# Designing a nanobody against CheW

The target was the chemotaxis protein CheW from Xanthomonas perforans.

Target sequence: LDVMPGDADVAAQYLTFQLDGETFATSILGIREIIQYRAPTPVPSMPDCVRGVINLRGAVVPVVDLQSRLGRADSTIGKRSCIVIVASEQAQGTQVIGVLVDAVNAVIEQAEQDIEAA

Starting nanobody, numbered sequentially along the chain: QVQLVESGGGSVQAGGSLRLSCAASGSIYSIKEMGWYRQAPGKQRELVAAIYFGVIIHYADFVKGRFTISRDNAKNTVYLQMNSLKPEDTAVYYCKAAVLLSPSETKLYVYWGQGTQVTVSS

This is the structural model for those sequences.
């Protein structure tokens, strides 16, 4: 096993969510909150995968749509649609983004093999 | 100016394990997607696993818990731990990265690695 820069948890917890019938996951440690869908305000200078921005208690949060990044049609908004607010670690520091999802499923535990991203 | 270097491929018997590694180098402002695709002879390249925005993980359905993607932000490196390998996993595995090259750029640039062969014999 390669030595990782951080220690891996014996069991890590992930939120799973649906996008176009497919399951995605993110660590619960990065989740700030989950909010009901609100239409983002488009911003012309943003990358194609950014649907727009929302105002979250005074902070401007970009909302991304992974279906556009995957080369698919933009997500269709339904009654279970929501935005998962996550902290995304970047080289320049932590960025908070909203991820548009079709539905949030459940928290699951995933046993990692004592390996973290290296 | 951006290069992806894969390693870790090889031949194993069914049920075996391999660990793939891919390091991105060059002038990169931010990585928005990094992951693994595979292509078997006569087939189209297909997603295996990816990490988006450093935090969102997606696995193809055929993975079924057998593979684990992970990353090291400090080294711009992604790993694919492949367990319980099957002969149908035989393919060339490619690293993909979608990046911003500068803070003023809105276009994502897509880069691919050279590919590393994985062969699983029955």
């Amino acid at each position: 096993l390669d030595v990782m820069p951080g220690d891996a948890d014996v069991a890590a917890q992930y939120l799973t969510f649906q996008l176009d019938g497919e399951t995605f996951a993110t660590s619960i440690l990065g989740i700030r909150e989950i909010i009901q869908y609100r239409a983002p305000t488009p911003v012309p200078s943003m990358p194609d995968c950014v649907r727009g921005v929302i105002n979250l208690r005074g902070a401007v949060v970009p909302v991304v749509d992974l279906q556009s990044r995957l080369g698919r049609a933009d997500s269709t908004i339904g009654k279970r649609s929501c935005i998962v607010i996550v902290a995304s670690e970047q080289a320049q520091g932590t960025q908070v983004i909203g991820v548009l999802v079709d539905a949030v499923n459940a928290v699951i535990e995933q046993a990692e093999q004592d390996i973290e991203a290296a | 100016q951006v290069q992806l270097v894969e390693s870790g491929g090889g031949s194993v018997q069914a049920g075996g394990s391999l660990r793939l590694s891919c390091a991105a180098s060059g002038s990169i402002y931010s990585i928005k997607e990094m992951g693994w695709y595979r292509q078997a002879p006569g087939k189209q390249r297909e997603l295996v696993a990816a990490i988006y925005f450093g935090v969102i993980i997606h696995y193809a359905d055929f993975v079924k818990g057998r593979f684990t993607i992970s990353r090291d932000n400090a080294k711009n490196t992604v790993y694919l731990q492949m367990n319980s390998l099957k002969p149908e996993d035989t393919a060339v595995y490619y690293c993909k990265a979608a990046v911003l090259l500068s803070p003023s750029e809105t276009k994502l640039y897509v880069y691919w690695g050279q590919g590393t062969q994985v062969t699983v014999s029955s």

All structures and binding effects described here were predicted by computer, and none was measured in a lab.

## CDR2 and the flanking loops

The first variant combined F53L and V55P in the binder's CDR2. F53 lay against target C49, V64, L66 and I97 and made a backbone hydrogen bond to S88, while V55 touched target S88 and bonded to T26 through its backbone. With these substitutions, the nanobody was predicted to become a much weaker binder. It could not be placed reliably on the target. Leucine may have filled the hydrophobic patch less well, and proline has no backbone NH to donate.

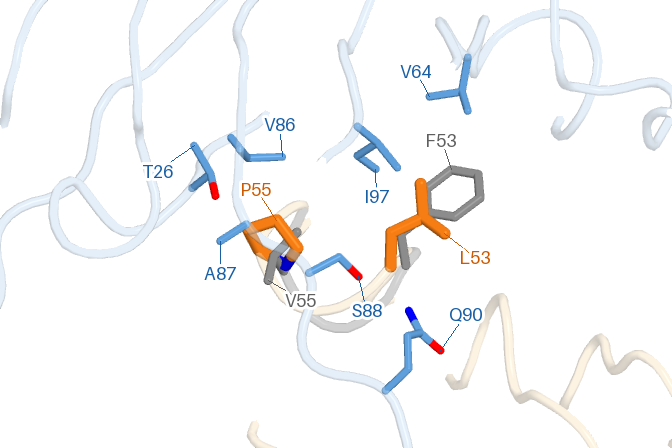
F53L and V55P overlaid on the parent's pose near target T26, V64, S88 and I97, with old side chains gray, new ones orange and target residues blue. The close-ups each come from a single predicted structure, whose polar contacts are dashed; only those that persist from model to model count as bonds in the text.

Next came S30N and I57P. Binder S30 grazed target Q90, and I57 paired backbone to backbone with target A25. The computed verdict was far weaker binding than the parent's, with no dependable pose. Proline plausibly disrupted the strand-like pairing, though S30N may have contributed.

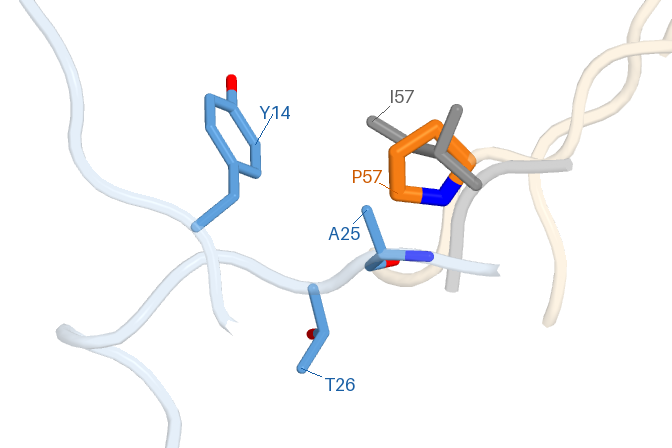
I57P overlaid on the parent's pose beside target Y14, A25 and T26.

I31P and F53I changed a CDR1 residue that brushed target Q90 and the phenylalanine on the hydrophobic patch. This variant was expected to bind less tightly than the parent. P31 made no steady contact. I53 kept target I97 and S88 but traded C49, V64 and L66 for R69, and the binder shifted, losing its E33 salt bridge to target R69. A short, branched side chain probably could not cover what the ring had.

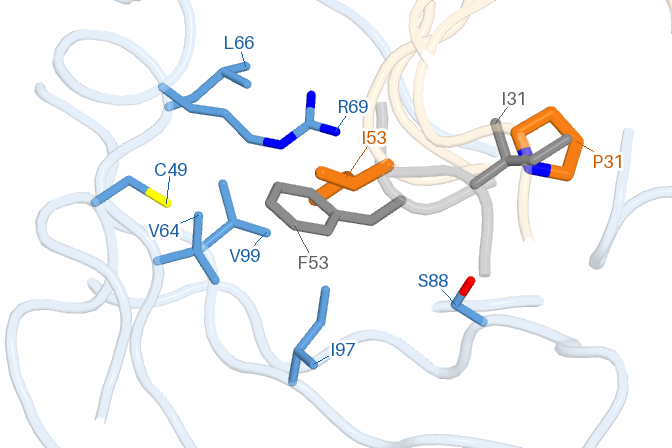
F53I and I31P, shown with target C49, V64, L66, R69 and I97.

Consider E33P and L108H. Both old residues met target R69, E33 through the salt bridge and L108, in CDR3, through packing. Predicted affinity fell sharply, and no trustworthy pose emerged. Proline removed the charge partner and may also have distorted the strand leaving CDR1.

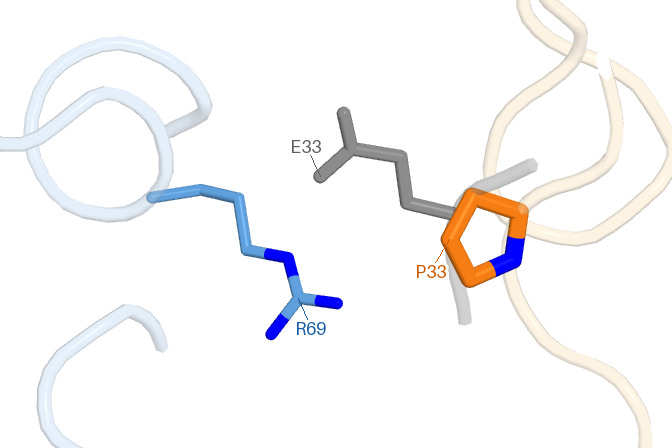
E33P, shown with target R69.

I31E and A98W replaced binder residues that only skimmed target Q90 and R69, respectively. In short, binding was likely worse. E31 still just reached Q90, and W98 settled against R69. The binder moved, however, and its F53, T106 and L108 lost hold of target C49, M46 and R69, respectively. Making room for tryptophan may have cost more than it gained.

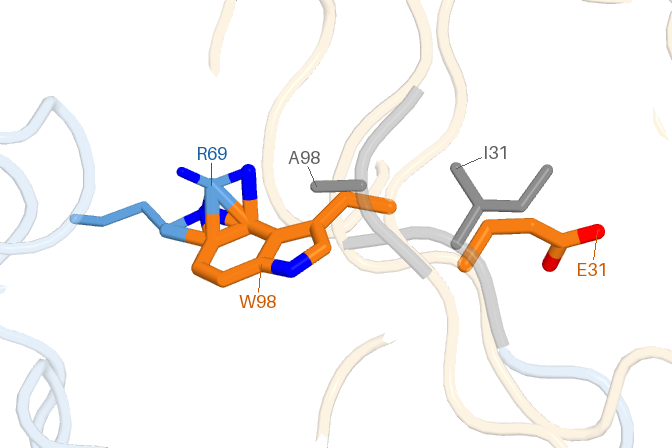
A98W and I31E, shown with target R69.

Y29R, F53I and I56F came together. Binder Y29 rested on target Q92, F53 covered its patch, and I56 nestled among target F17, F24, T26 and V99. Once they were introduced, the modelled binder became far weaker and had no convincing placement. F53I had now appeared in two weakened variants, making it a suspect, though it was never tested alone.

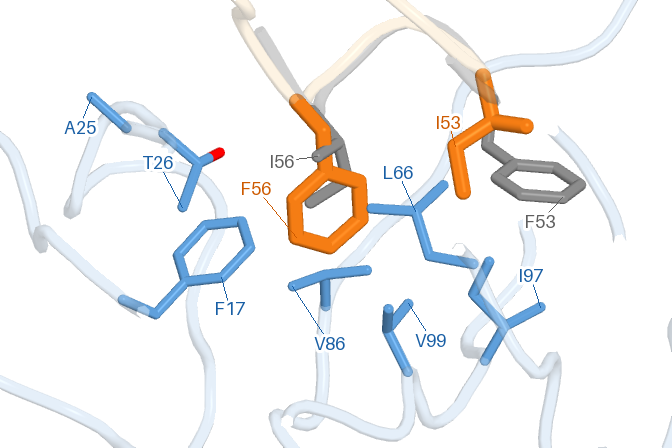
I56F and F53I, shown with target F17, T26, L66, I97 and V99.

## CDR1 and the target's strand edge

Y29F and K32R altered the tyrosine on target Q92 and a lysine at the fringe of target Q95. The binding prediction was essentially unchanged, and the parent stayed. In a shifted pose, F29 only grazed Q92, while R32 brushed target P47 and Q95. Both substitutions were conservative, which may explain the tolerance.

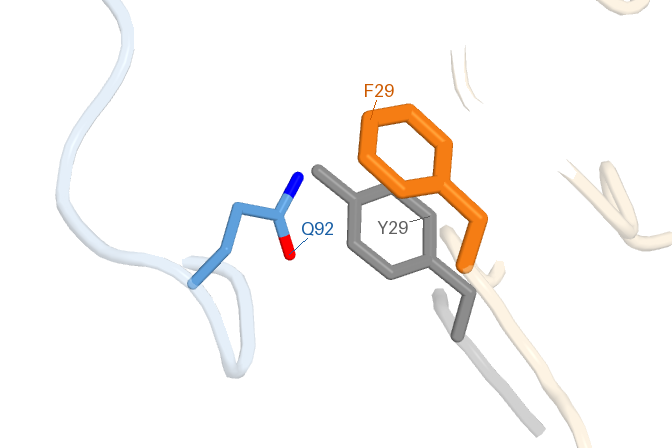
Y29F beside target Q92.

H58L and T106M touched separate regions. Binder H58 hydrogen-bonded to target E22 and leaned on F24, while T106 sat against target S45 and M46. The variant was expected to bind much less tightly, and its position on the target was uncertain. Leucine could not make the E22 bond, and methionine may have crowded the target loop, but the effects could not be separated.

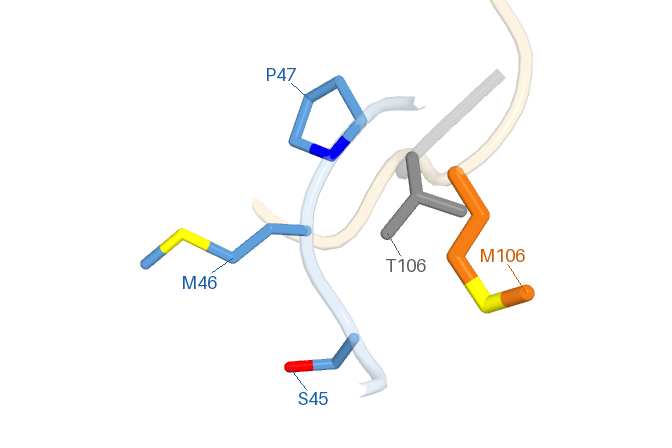
T106M overlaid on the parent's pose near target S45, M46 and P47.

Take K32R with I57F, replacing the lysine near target Q95 and the isoleucine paired with target A25. Predicted affinity rose, and this variant became the parent. F57 preserved the backbone pairing, R32 lightly touched target P47, R69 and Q90, and a shift took binder F53 off target C49. K32R had made no difference alongside Y29F, hinting at a role for F57, but the contacts did not explain the gain.

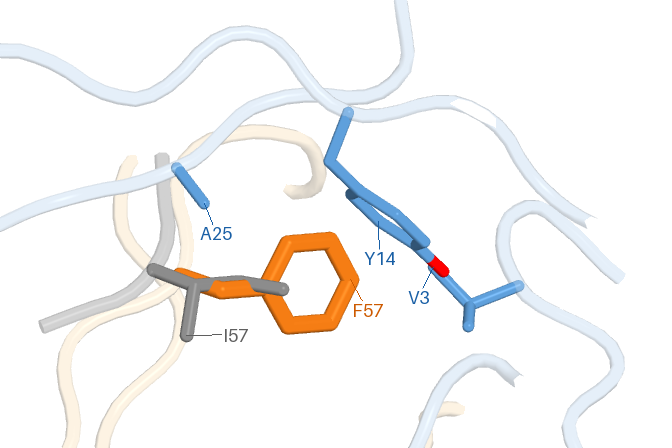
I57F, shown with target V3, Y14 and A25.

R32K and E33I restored the lysine at that lightly touching position and replaced the glutamate bridging to target R69. The upshot was probably worse binding. K32 no longer reached target P47, and I33 lay against R69 in a shifted pose. Nonpolar contact may have been a poor exchange for a charge pair, though undoing K32R could also have mattered.

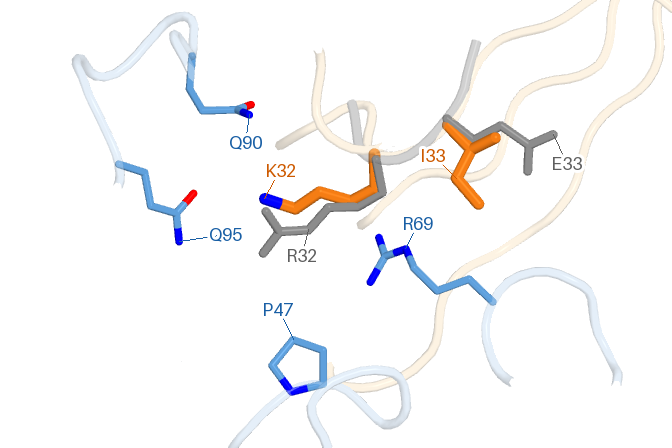
R32K and E33I, shown with target P47, R69, Q90 and Q95.

E33I was then paired with Y29Q. In the parent, E33 had its salt bridge, and Y29 both rested on target Q92 and made a backbone hydrogen bond to it. With this pair, the nanobody was predicted to be a weaker binder. The pose moved, Q29 hardly reached Q92, and I33 again lay against target R69. The repeated decline suggested that isoleucine suited position 33 poorly, without isolating it.

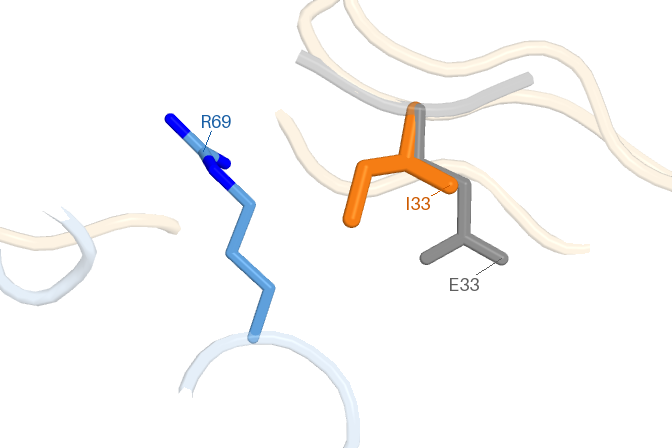
E33I beside target R69.

Y29L, F53N and G54L followed. Binder Y29 held target Q92, F53 covered target V64, L66 and I97, and G54 skimmed target E89. The prediction was for greatly weakened binding, with no reliable pose. Polar asparagine was probably a poor match for the hydrophobic patch, and replacing glycine may have strained the CDR2 turn.

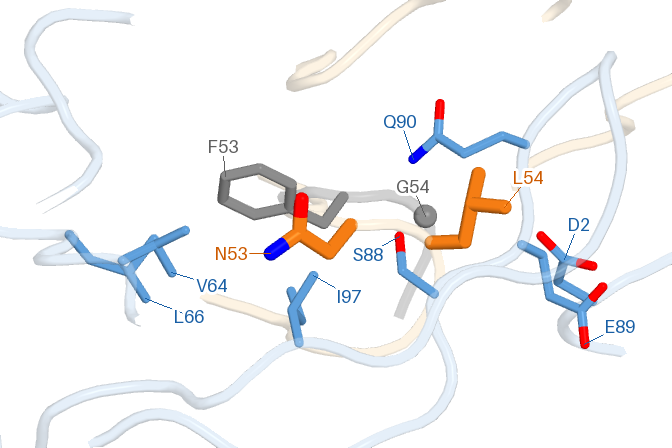
F53N and G54L overlaid on the parent's pose near target V64, L66, E89 and I97.

## CDR3 and the target loop around D48

H58K and L108T replaced the histidine at target E22 and F24 and a leucine that by now only grazed target R69. This variant was expected to bind more tightly, and it became the parent. K58 lay along E22 and F24 and hydrogen-bonded to the backbone of target T23. T108 bonded to target D48 through both backbone and side chain, and binder F53 regained target C49. Either set of new polar contacts could have helped.

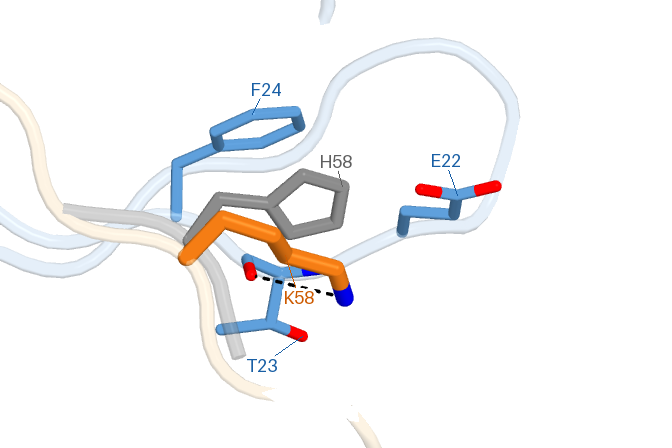
H58K, shown with target E22, T23 and F24.

Consider L100Y and K107R in CDR3, where L100 rested on target P47 and K107 brushed target D48. Predicted affinity neither rose nor fell appreciably, so the parent was kept. Y100 held P47 and added a hydrogen bond to D48, while R107 stayed peripheral. An exposed hydrogen bond often gains little, since it replaces bonds to water.

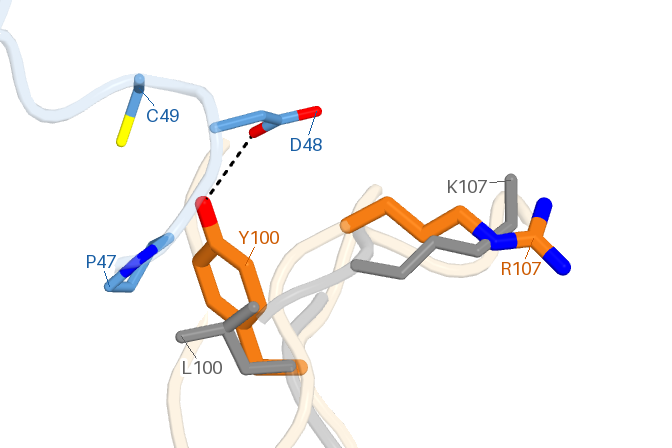
L100Y and K107R, shown with target P47, D48 and C49.

L100Y was next combined with S104G, changing the leucine on target P47 and a serine with no steady target contact. In brief, there was likely no change in binding. Y100 stayed on P47, G104 grazed target S45, and binder T108 lost its side-chain bond to target D48. Small gains and losses may have cancelled.

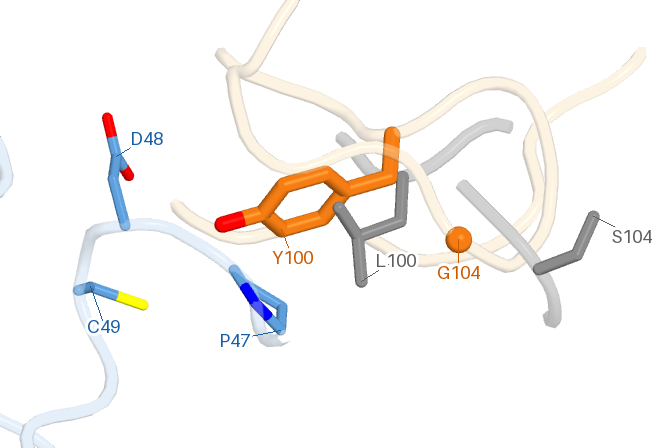
L100Y and S104G, shown with target P47, D48 and C49.

In L100Y with L101S, the same leucine on target P47 changed along with a neighbor that had no lasting contact. The modelled binder came out neither tighter nor weaker. Y100 reached target P47 and C49 and bonded to D48, but T108 again lost its side-chain bond there, perhaps an even trade. S101 stayed clear of the target.

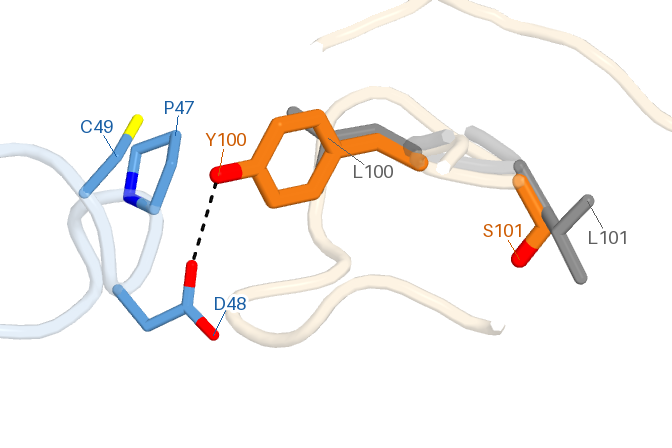
L100Y and L101S, shown with target P47, D48 and C49.

L100Y, K107R and T108E were then tried together. Binder L100 sat on target P47, K107 brushed target D48, and T108 hydrogen-bonded to D48. The computed call was improved binding, and all three were carried into a new parent. In a shifted pose, Y100 lay against target P47 and C49 and bonded to the C49 backbone, while binder R32 gained a bond to the backbone of target L66. R107 and E108 merely skimmed D48.

Because L100Y with K107R had been neutral, T108E made the difference in this background. Its own contacts did not explain why, so it may have acted indirectly, by repositioning the loops.

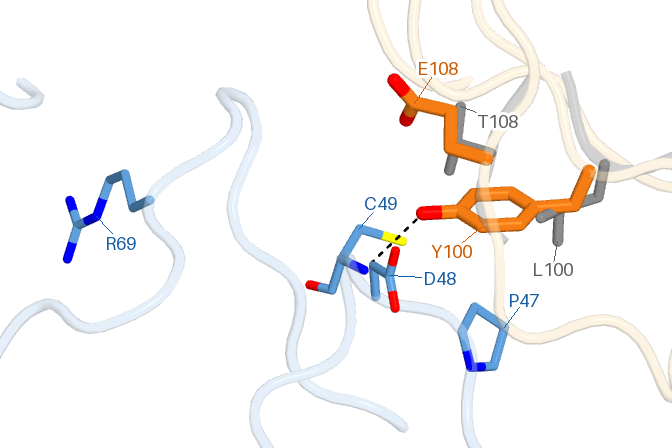
L100Y and T108E, shown with target P47, D48, C49 and R69.

## The CDR1 rim and the CDR2 core

I28N and Y29E changed the binder's edge at target Q92, which I28 grazed and Y29 held by a backbone hydrogen bond. The variant was expected to bind far less tightly than the parent. Neither new residue made steady contact, and the binder shifted. Its I31 lost a backbone bond to target Q90, and R32 and I56 both let go of target L66, although the E33 salt bridge to target R69 returned. The larger hydrophobic residues may have been supporting the shape of CDR1.

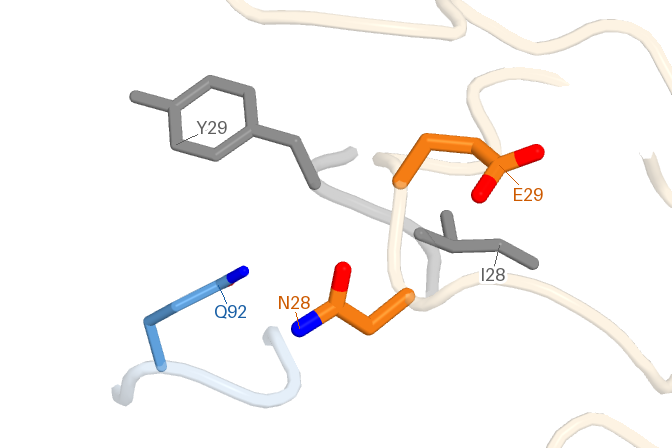
Y29E and I28N, shown with target Q92.

Take I56W and K58M. Binder I56 sat among target F17, F24, L66 and V99, and K58 lay along target E22 and F24. Predicted affinity stayed about level, and the parent was retained. W56 gave up F24 but added target T26, V84 and V86, while M58 touched target F17 and F24. The pose was different, so the larger ring seemed to have been accommodated by rearrangement, with no net benefit.

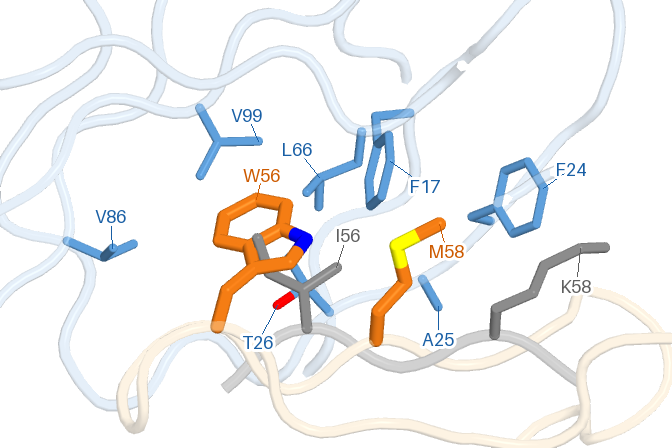
I56W and K58M, shown with target F17, F24, T26, L66, V86 and V99.

## What CheW wants from a binder

The best design carried K32R, I57F, H58K, L100Y, K107R and T108E. It was predicted to bind far better than the starting nanobody, with a confidently modelled interface.

Final sequence: QVQLVESGGGSVQAGGSLRLSCAASGSIYSIREMGWYRQAPGKQRELVAAIYFGVIFKYADFVKGRFTISRDNAKNTVYLQMNSLKPEDTAVYYCKAAVYLSPSETREYVYWGQGTQVTVSS

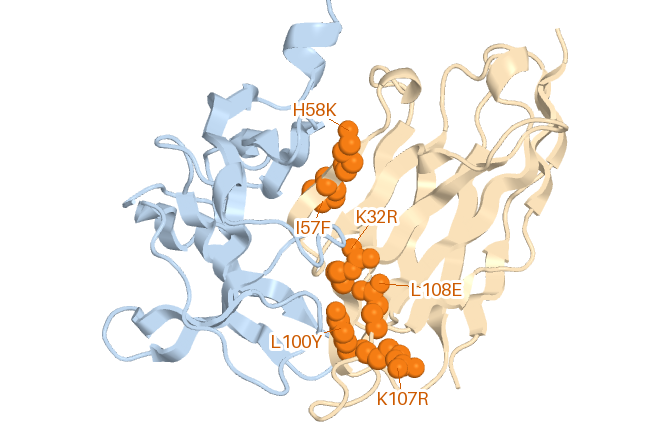
The final complex, with the target pale blue, the binder pale orange and side chains that differ from the start as orange spheres.

The predictions favored a hydrophobic CDR2 core. Binder Y52, F53 and I56 covered the target surface formed by F17, F24, C49, V64, L66, I97 and V99. Position 53 seemed to need its aromatic ring, since every variant replacing it fared worse, though always with other substitutions. Position 56 could take tryptophan when paired with M58. Beside this core, the backbones of binder V55 and F57 bonded to target T26 and A25, and K58 stretched along target E22 and F24.

The favored CDR1 kept an aromatic residue at 29, near target Q92, and an arginine at 32 that reached the backbone of target L66. Glutamate at 33 fared better than the variants replacing it, although its salt bridge was not a feature of the final pose. In CDR3, the predictions favored Y100 and T106 against the target's S45 to C49 loop, with E108 added in the presence of Y100 and R107.

The predictions argued against prolines in or beside CDR1 and CDR2, smaller or polar residues at 53, and making 28 and 29 polar together. They also gave little reason to chase extra contacts, since a new hydrogen bond or a larger ring often brought no predicted gain.